Designing a minibinder against an Akkermansia MORN repeat protein

Target, a MORN repeat protein from Akkermansia: MNENKIIITEDGKKINLSNLEHEFGSYELDGKTYYATGQMECTCRVFPGSYADKYEDGSYMEEWSAPGYDAEGNKVEIFMLFEQMTGEEIEGENLNWSQAPSRVEVR

Starting binder: SLSEEQIEVIREVRRAIKRQGRELGAHGELTEEKARALKEGVMEELPEEYREILSRIPKEELLRGLQRRIGRRLADAFMEAYLQ

Structure prediction before any mutation:
Amino acid sequence: MNENKIIITEDGKKINLSNLEHEFGSYELDGKTYYATGQMECTCRVFPGSYADKYEDGSYMEEWSAPGYDAEGNKVEIFMLFEQMTGEEIEGENLNWSQAPSRVEVR
Amino acid sequence: SLSEEQIEVIREVRRAIKRQGRELGAHGELTEEKARALKEGVMEELPEEYREILSRIPKEELLRGLQRRIGRRLADAFMEAYLQ
């Protein structure tokens, strides 16, 4: 059994996907696996518009992202959206990181 | 450990950081110039009594409190500018 997944990225880097998964985790979306190269960080983008705006139920969505690679070595950005309520904000460490990404963008 | 008052100030600083980051486009590159603008905007937004309380929070406690809440990138950028 080979636990190391060493690939060459499109930009020529040799990376070990198993080490990335161990350090930063992996994310699945639409049957594909993505490997973060850093921690998820708040982008400060929110929906429907700004931190003052809210959906009818008083919620808003807050975006977080991390850089990463797909299993073929293409660079990606991995995005997550978290539901927040003004005055009852969930701290970053307490967010549900086990949810699937909302989208992944090739860079 | 931190008082309830200090924790509330950290929460308000976290909120201000996110609001200012939204305005500054912090999803992109967080340059030294943006970090200074972020800190200046946060300090201007805070009520005077909150700034006084903030000044008494030990720097290590403030850094960790922010990192837990908003991640390392924004917290570190704010703290670097704040401590200049």

Every structure and binding outcome described here was computed rather than measured.

1. The first trial made K18R, A35K and R72K in the starting design, the initial incumbent. Binder K18, in helix 1, lay against target C42 and formed a salt bridge with E62. A35, in helix 2, had no steady contact, while R72, in helix 5, hydrogen-bonded to target Q39 and, through its backbone, to E41. The replacements seemed to diminish predicted affinity. The variant could not be placed reliably on the target, so no contacts explained the loss.

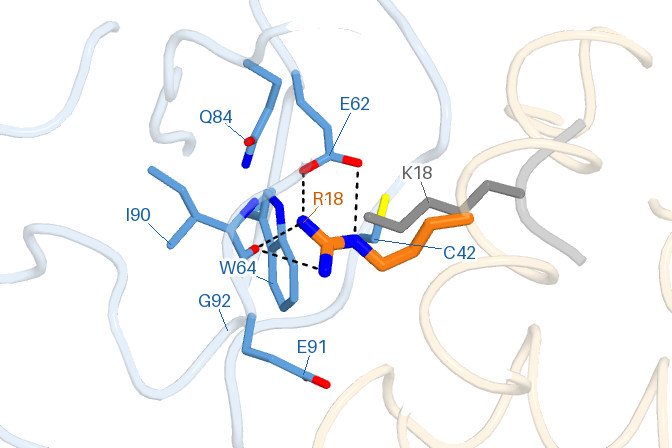
K18R near target C42, E62 and W64, with the old side chain gray, the new one orange and target residues blue. In every panel, a dashed line is a polar contact in that particular model; the discussion ignores those that don't recur across predictions.

2. This trial combined K18R and R72K, at the positions facing target E62 and Q39, with T31S in a loop without steady contacts. With these in place, the binder was predicted to bind worse. The pose shifted: R18 kept the E62 bridge and reached target W64 and the I90 backbone, and binder R19 paired with target E89. However, binder R11 and R15 lost their salt bridges, H27 its backbone bond to target T43, and K72 the bond to Q39. The gains apparently did not cover the losses.

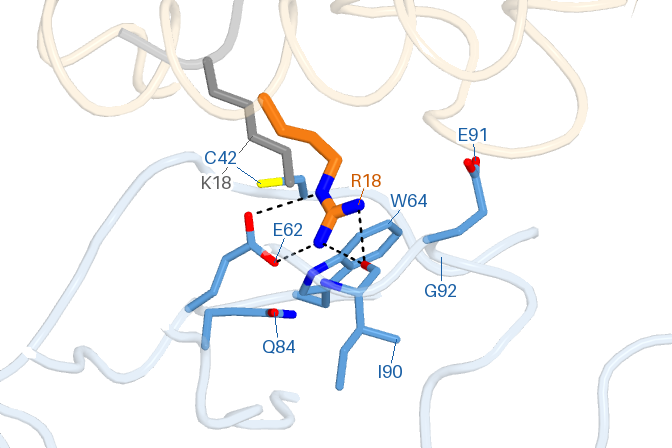
K18R with target C42, E62, W64 and I90.

3. Next came R15Q, K18R and H27E. In helix 1, R15 paired with target E89 and K18 with E62. The loop residue H27 rested on target T43 and R45, sharing a backbone hydrogen bond with T43. Once so changed, the binder was expected to bind far more loosely. No dependable pose emerged, though removing positive charge and adding negative charge may have suited this acidic site poorly.

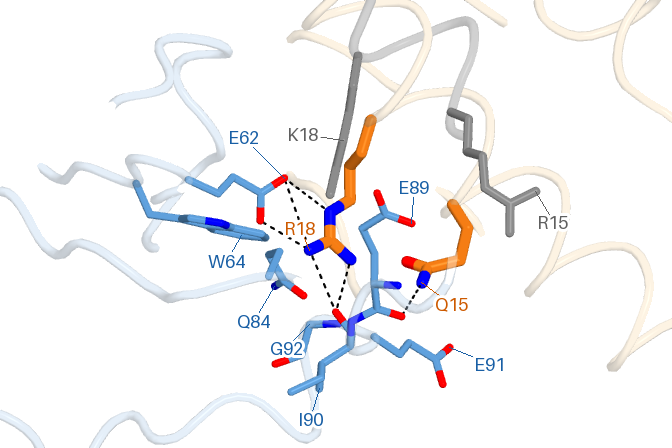
K18R and R15Q with target E62, W64 and E89.

4. T31S and R72K were tried as a pair, changing the noncontacting loop position and the partner of target Q39 and E41. They appeared to lower predicted affinity. K72 only grazed E41, binder H27 rearranged against target T43 and C44, and binder L74 left target C42. R72K was the likelier cause, though not isolated, since lysine is shorter than arginine and offers fewer hydrogen-bonding directions.

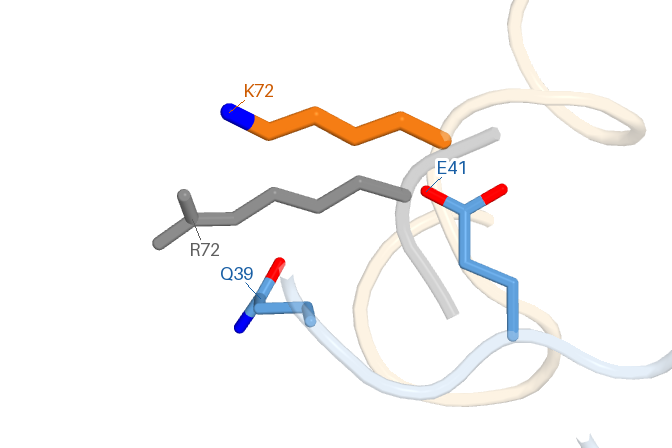
R72K with target Q39 and E41.

5. K18R and H27E altered the lysine on target C42 and E62 and the histidine on target T43 and R45. With both in place, modelled binding was far worse. No reliable pose was found, leaving the cause open, but a large loss evidently did not require the R15Q of trial 3.

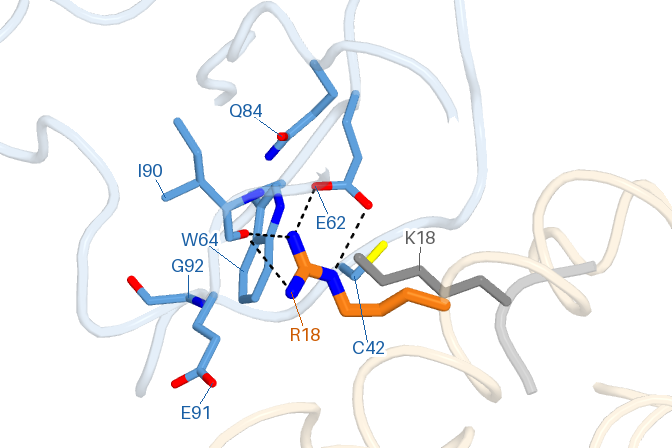
K18R among target C42, E62 and W64.

6. K18Y and R72N changed the partners of target E62 and Q39, while I70M changed a helix 4 residue that brushed target E41, C42 and W64. The resulting binder was predicted to hold the target far more loosely. Its position was uncertain, but the loss of two positive charges near target glutamates offered a plausible reason.

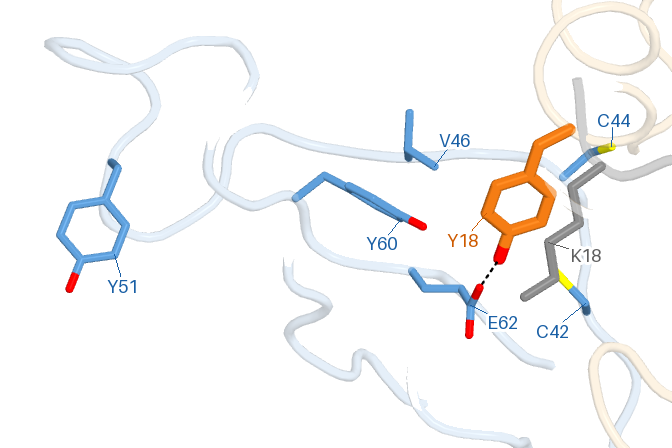
K18Y with target C42, C44, Y60 and E62.

7. H27N and R72H replaced the residues bonded to target T43 and Q39, and G71W replaced a loop glycine lightly touching target E41 and W64. Together they seemed to diminish computed affinity greatly. The model gave no trustworthy pose. Tryptophan may have crowded a turn suited to glycine, although its effect could not be separated from the others.

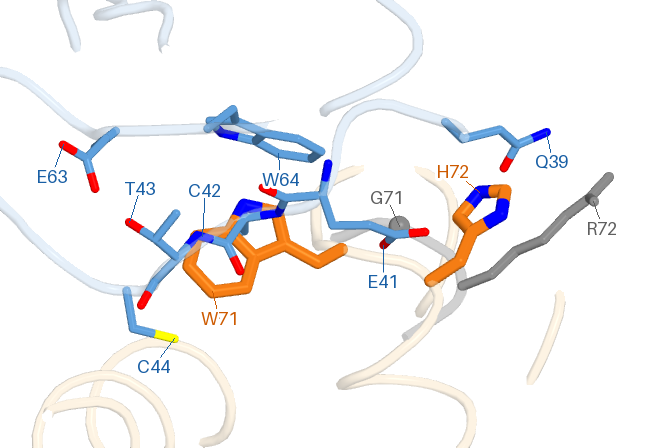
G71W and R72H, laid onto the incumbent's pose, with target Q39, E41 and W64.

8. R15E, R72A and R73V replaced three arginines. R15 paired with target E89 and R72 bonded to Q39. R73, in helix 5, held target E41 through packing and a backbone hydrogen bond, and also bonded to the C42 backbone. With this set in place, the binder was expected to bind far worse. It had no dependable placement, and the sharp drop in positive charge probably weakened attraction to the acidic surface.

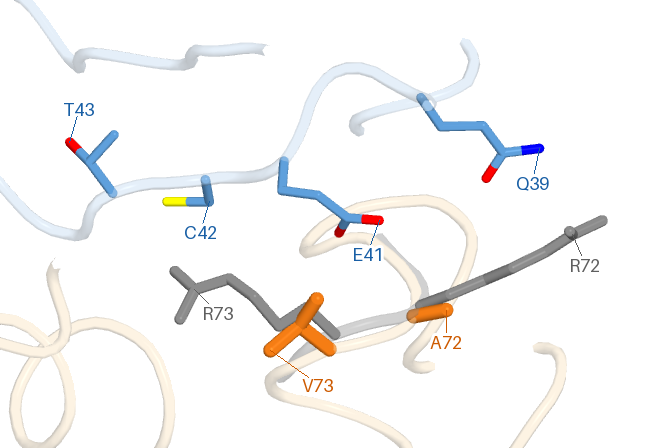
R73V and R72A, laid onto the incumbent's pose, with target Q39, E41 and C42.

9. This trial made R19W, R22M and R73K. In helix 1, R19 had no steady partner and R22 lay on target C44 and V46; R73 engaged target E41 and C42. Once these were introduced, predicted binding became far looser. Without a reliable pose, the loss could not be traced to any one replacement.

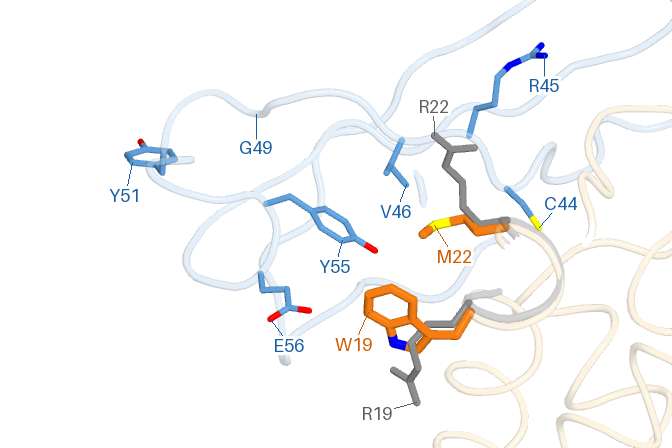
R22M and R19W with target C44, R45 and V46.

10. R14A, R19E and H27E came next. R14, in helix 1, formed salt bridges with target E89 and E91, R19 lacked a steady contact, and H27 lay on target T43 and R45. The set seemed to enhance predicted affinity greatly, and the variant became the incumbent. Neither A14 nor E19 made a steady contact, and E27 kept the histidine's packing and backbone bond. The contacts did not explain the gain, since salt bridges were lost and none were added.

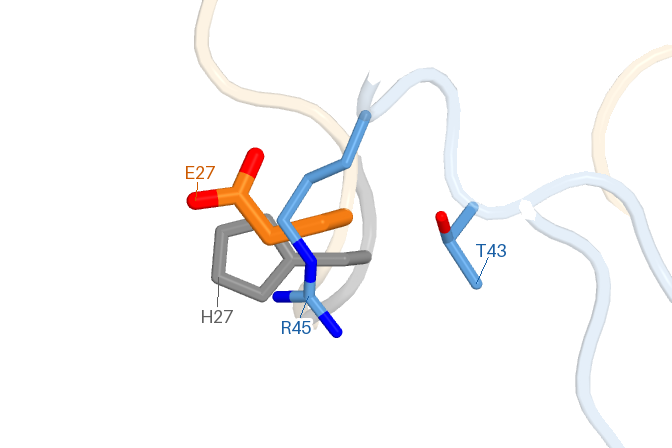
H27E with target T43 and R45.

11. E19R and E27H restored two starting residues, one without a steady partner and one on target T43 and R45. With these in place, the binder was predicted to bind better, and it became the incumbent. Contacts at both positions were unchanged, so removing negative charge near an acidic target may have helped. Only R14A now separated the incumbent from the start, which isolated it as beneficial. Perhaps R14 had crowded the binder's R11, R15 and R69, which already served the same target glutamates.

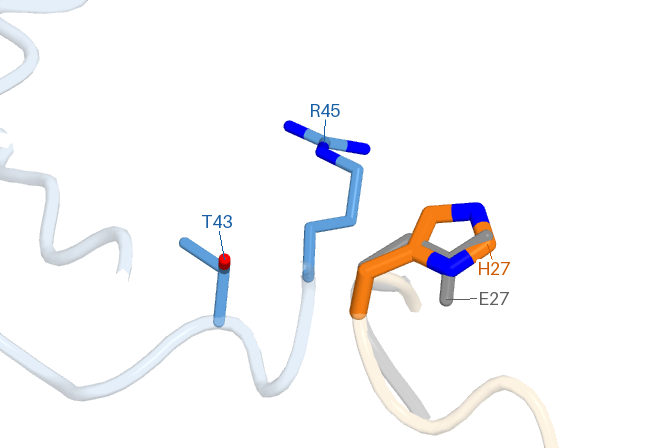
E27H with target T43 and R45.

12. R15H, G21Y and R22M all fell in helix 1, where R15 paired with target E89, G21 skimmed C44 and R22 rested on V46. Carrying all three, the binder was expected to bind far more loosely. No convincing pose was obtained. A lost salt bridge or a bulky ring in the glycine's place could have contributed.

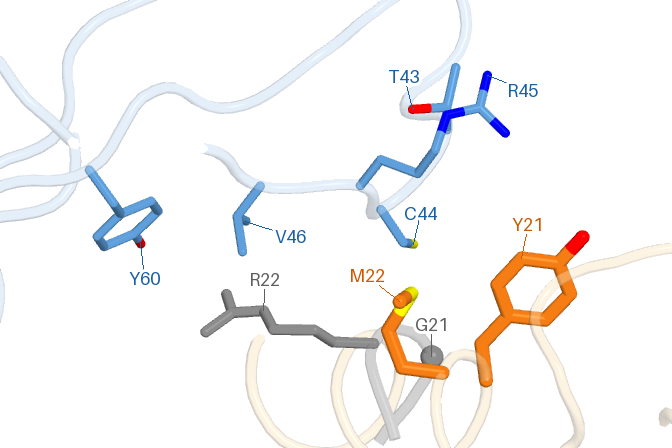
R22M and G21Y with target C44 and V46.

13. R11E replaced the helix 1 arginine paired with target E91, and R73A the arginine on target E41 and C42. The pair appeared to cut predicted affinity sharply. E11 sat near the like-charged E91, while A73 kept the E41 contacts but lost the bond to the C42 backbone. Binder H27 also changed its hold on target T43. Charge repulsion and the missing arginine hydrogen bond were both plausible causes.

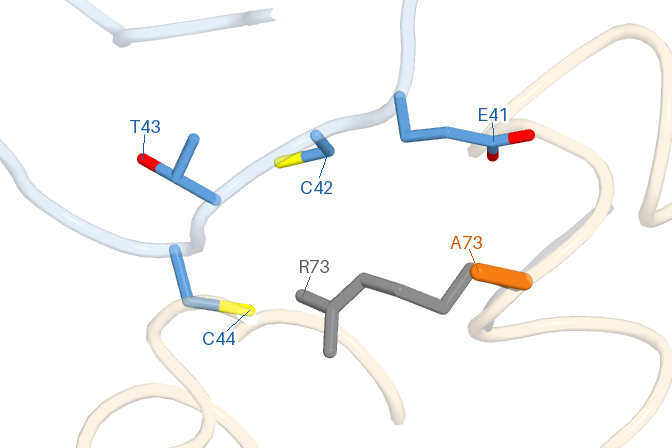
R73A with target E41, C42 and T43.

14. R11N and H27D changed the partner of target E91 and the loop residue on target T43 and R45. With both present, computed binding was far worse. N11 touched E91 without a salt bridge, and D27 gained a bridge to R45 but lost T43. The new ion pair apparently could not offset the other changes, which included a less positive binder.

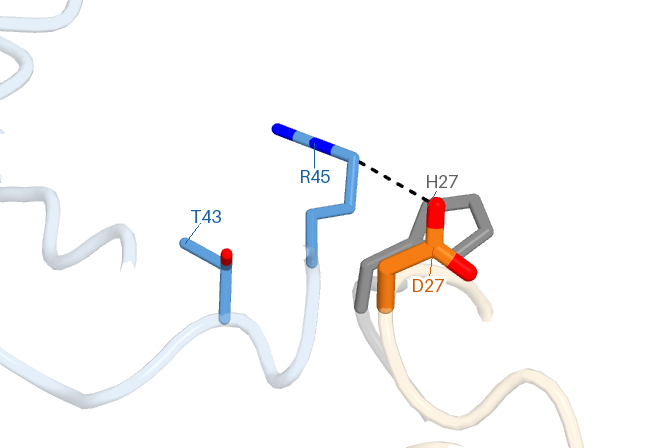
H27D with target T43 and R45.

15. H27F changed the same loop residue on target T43 and R45, alongside A37E at a helix 2 position without steady contacts. Once these were made, the binder was predicted to bind about as before, and the incumbent stayed. F27 lay against target C44 and R45 and gave up the T43 backbone bond. That bond therefore seemed dispensable, at least where an aromatic ring supplied other packing.

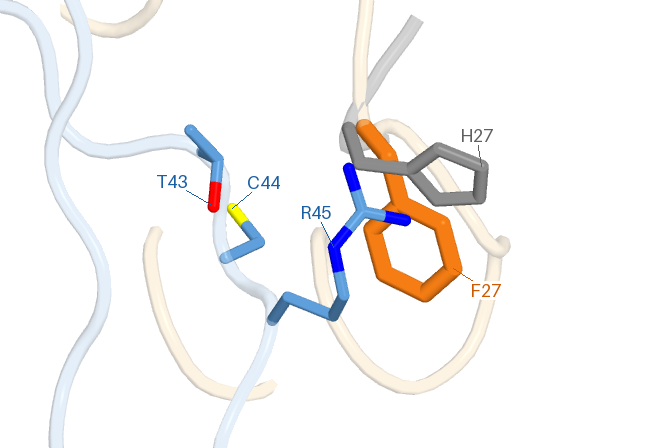
H27F with target T43, C44 and R45.

16. G21K replaced the glycine grazing target C44, and R73N the arginine on target E41 and C42. They seemed to diminish modelled affinity greatly. Binder K21 and K18 now both pressed on C44, but N73 lacked the C42 backbone bond, and binder H27 lost target T43 and R45. The lysine may have displaced the neighboring loop, while asparagine was probably too short to stand in for arginine.

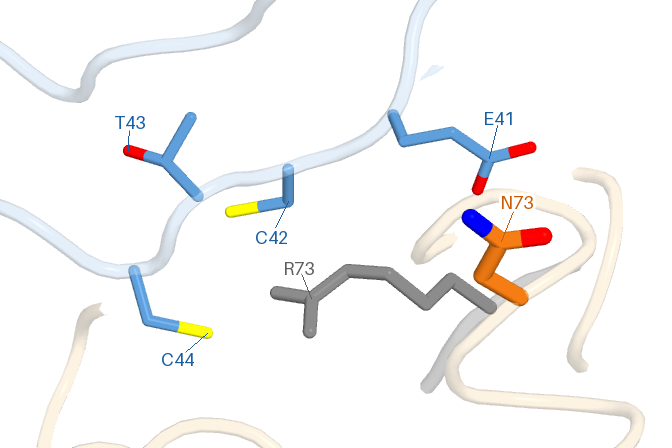
R73N with target E41, C42 and C44.

17. K18R, at the partner of target E62, was joined by A26Q and I70P. The loop residue A26 lightly touched target T43 and C44, as I70 did C42 and W64. With these in place, the binder was expected to bind far worse. It could not be positioned with confidence. Proline lacks a backbone amide hydrogen and may have distorted the end of helix 4, but it was not tested alone.

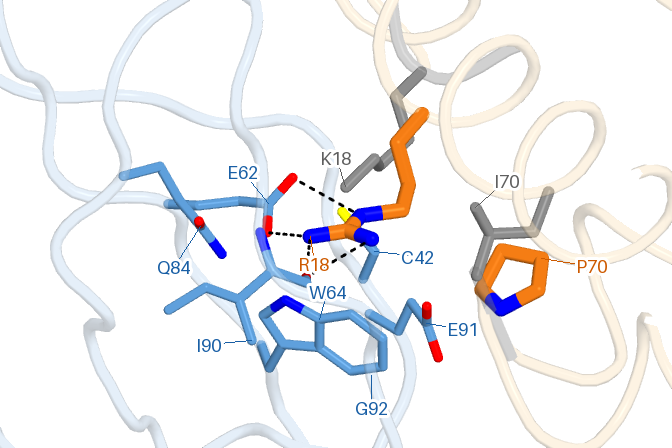
K18R and I70P with target C42, E62 and W64.

18. R15W, R72M and R73Q replaced the arginines bonded to target E89, Q39 and the C42 backbone, respectively. After these changes, the binder was predicted to bind more loosely. W15 lay against E89 without an ion pair. M72 and Q73 kept their backbone bonds to target E41 but lost those to Q39 and C42, and binder H27 lost its bond to target T43. Long neutral side chains seemingly preserved the fit while giving up useful polar contacts.

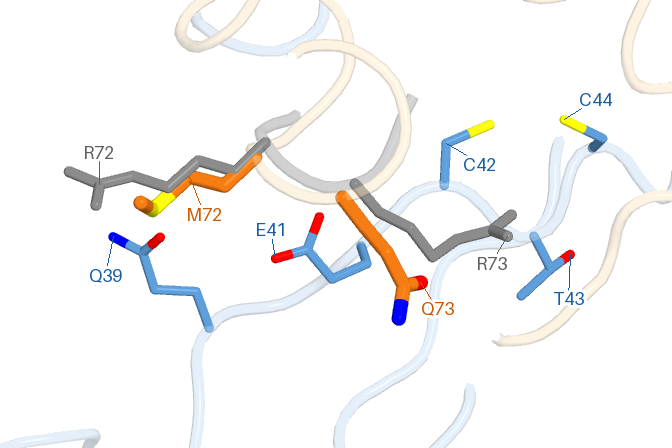
R73Q and R72M with target Q39, E41 and C42.

19. K18R, at the lysine on target C42 and E62, was combined with K34E in helix 2 and Y50E in helix 3, neither at a steady contact. The set seemed to leave predicted affinity about intact, and the incumbent stayed. R18 kept the E62 bridge and reached target W64 and the I90 backbone, while binder R19 paired with target E89 and R15 settled against it. These gains may have balanced the loss of binder R11's bridge to target E91 and H27's hold on target T43.

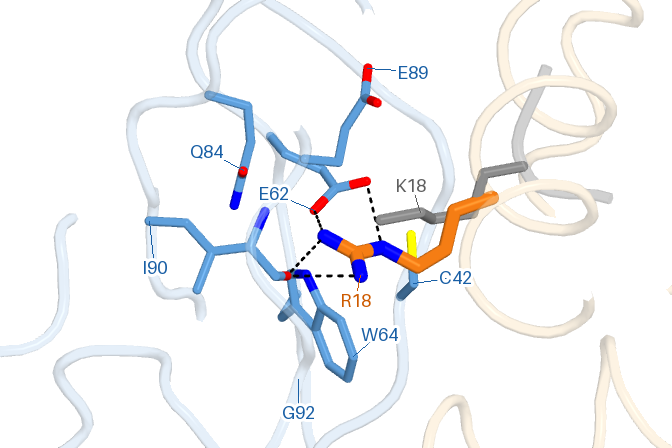
K18R with target E62, W64, E89 and I90.

The best design was the incumbent from trial 11, which differed from the start only by R14A and was predicted to bind far better, with a confidently modelled interface.

Final binder: SLSEEQIEVIREVARAIKRQGRELGAHGELTEEKARALKEGVMEELPEEYREILSRIPKEELLRGLQRRIGRRLADAFMEAYLQ

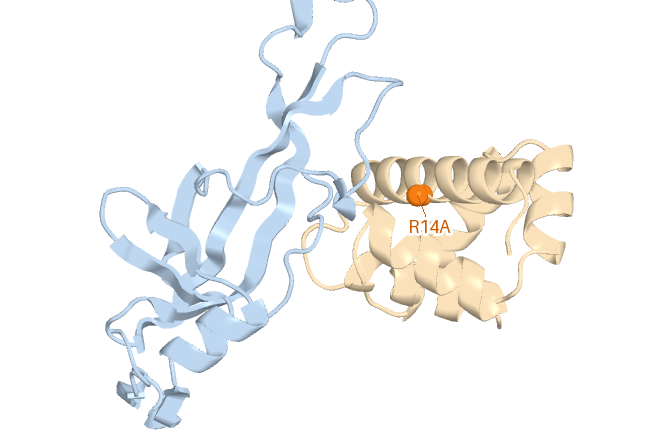
The whole final complex, with the target pale blue, the binder pale orange and the R14A side chain as orange spheres.

The predictions favored a binder that met this acidic site with well-placed positive side chains. In helix 1, R11, R15 and K18 paired with target E91, E89 and E62, and R22 covered target V46. In helix 4, R68 and R69 engaged target E93, E91 and G92, and in helix 5, L74 covered target C42 and C44, though these three binder positions were never varied. Arginine was preferred at binder positions 72 and 73, where it reached target Q39 and the C42 backbone. Every variant that changed either fared worse, although always with other replacements present.

More arginine was not always favored: alanine outperformed it at binder position 14, the only replacement whose benefit was isolated. Position 18 accepted arginine in one setting, and position 27 accepted phenylalanine or, in one setting, glutamate, with lysine and histidine remaining the safer choices. On the weaker evidence of combined replacements, the predictions argued against acidic or neutral residues at binder positions 11 and 15, large side chains in place of G21 or G71, and proline at position 70.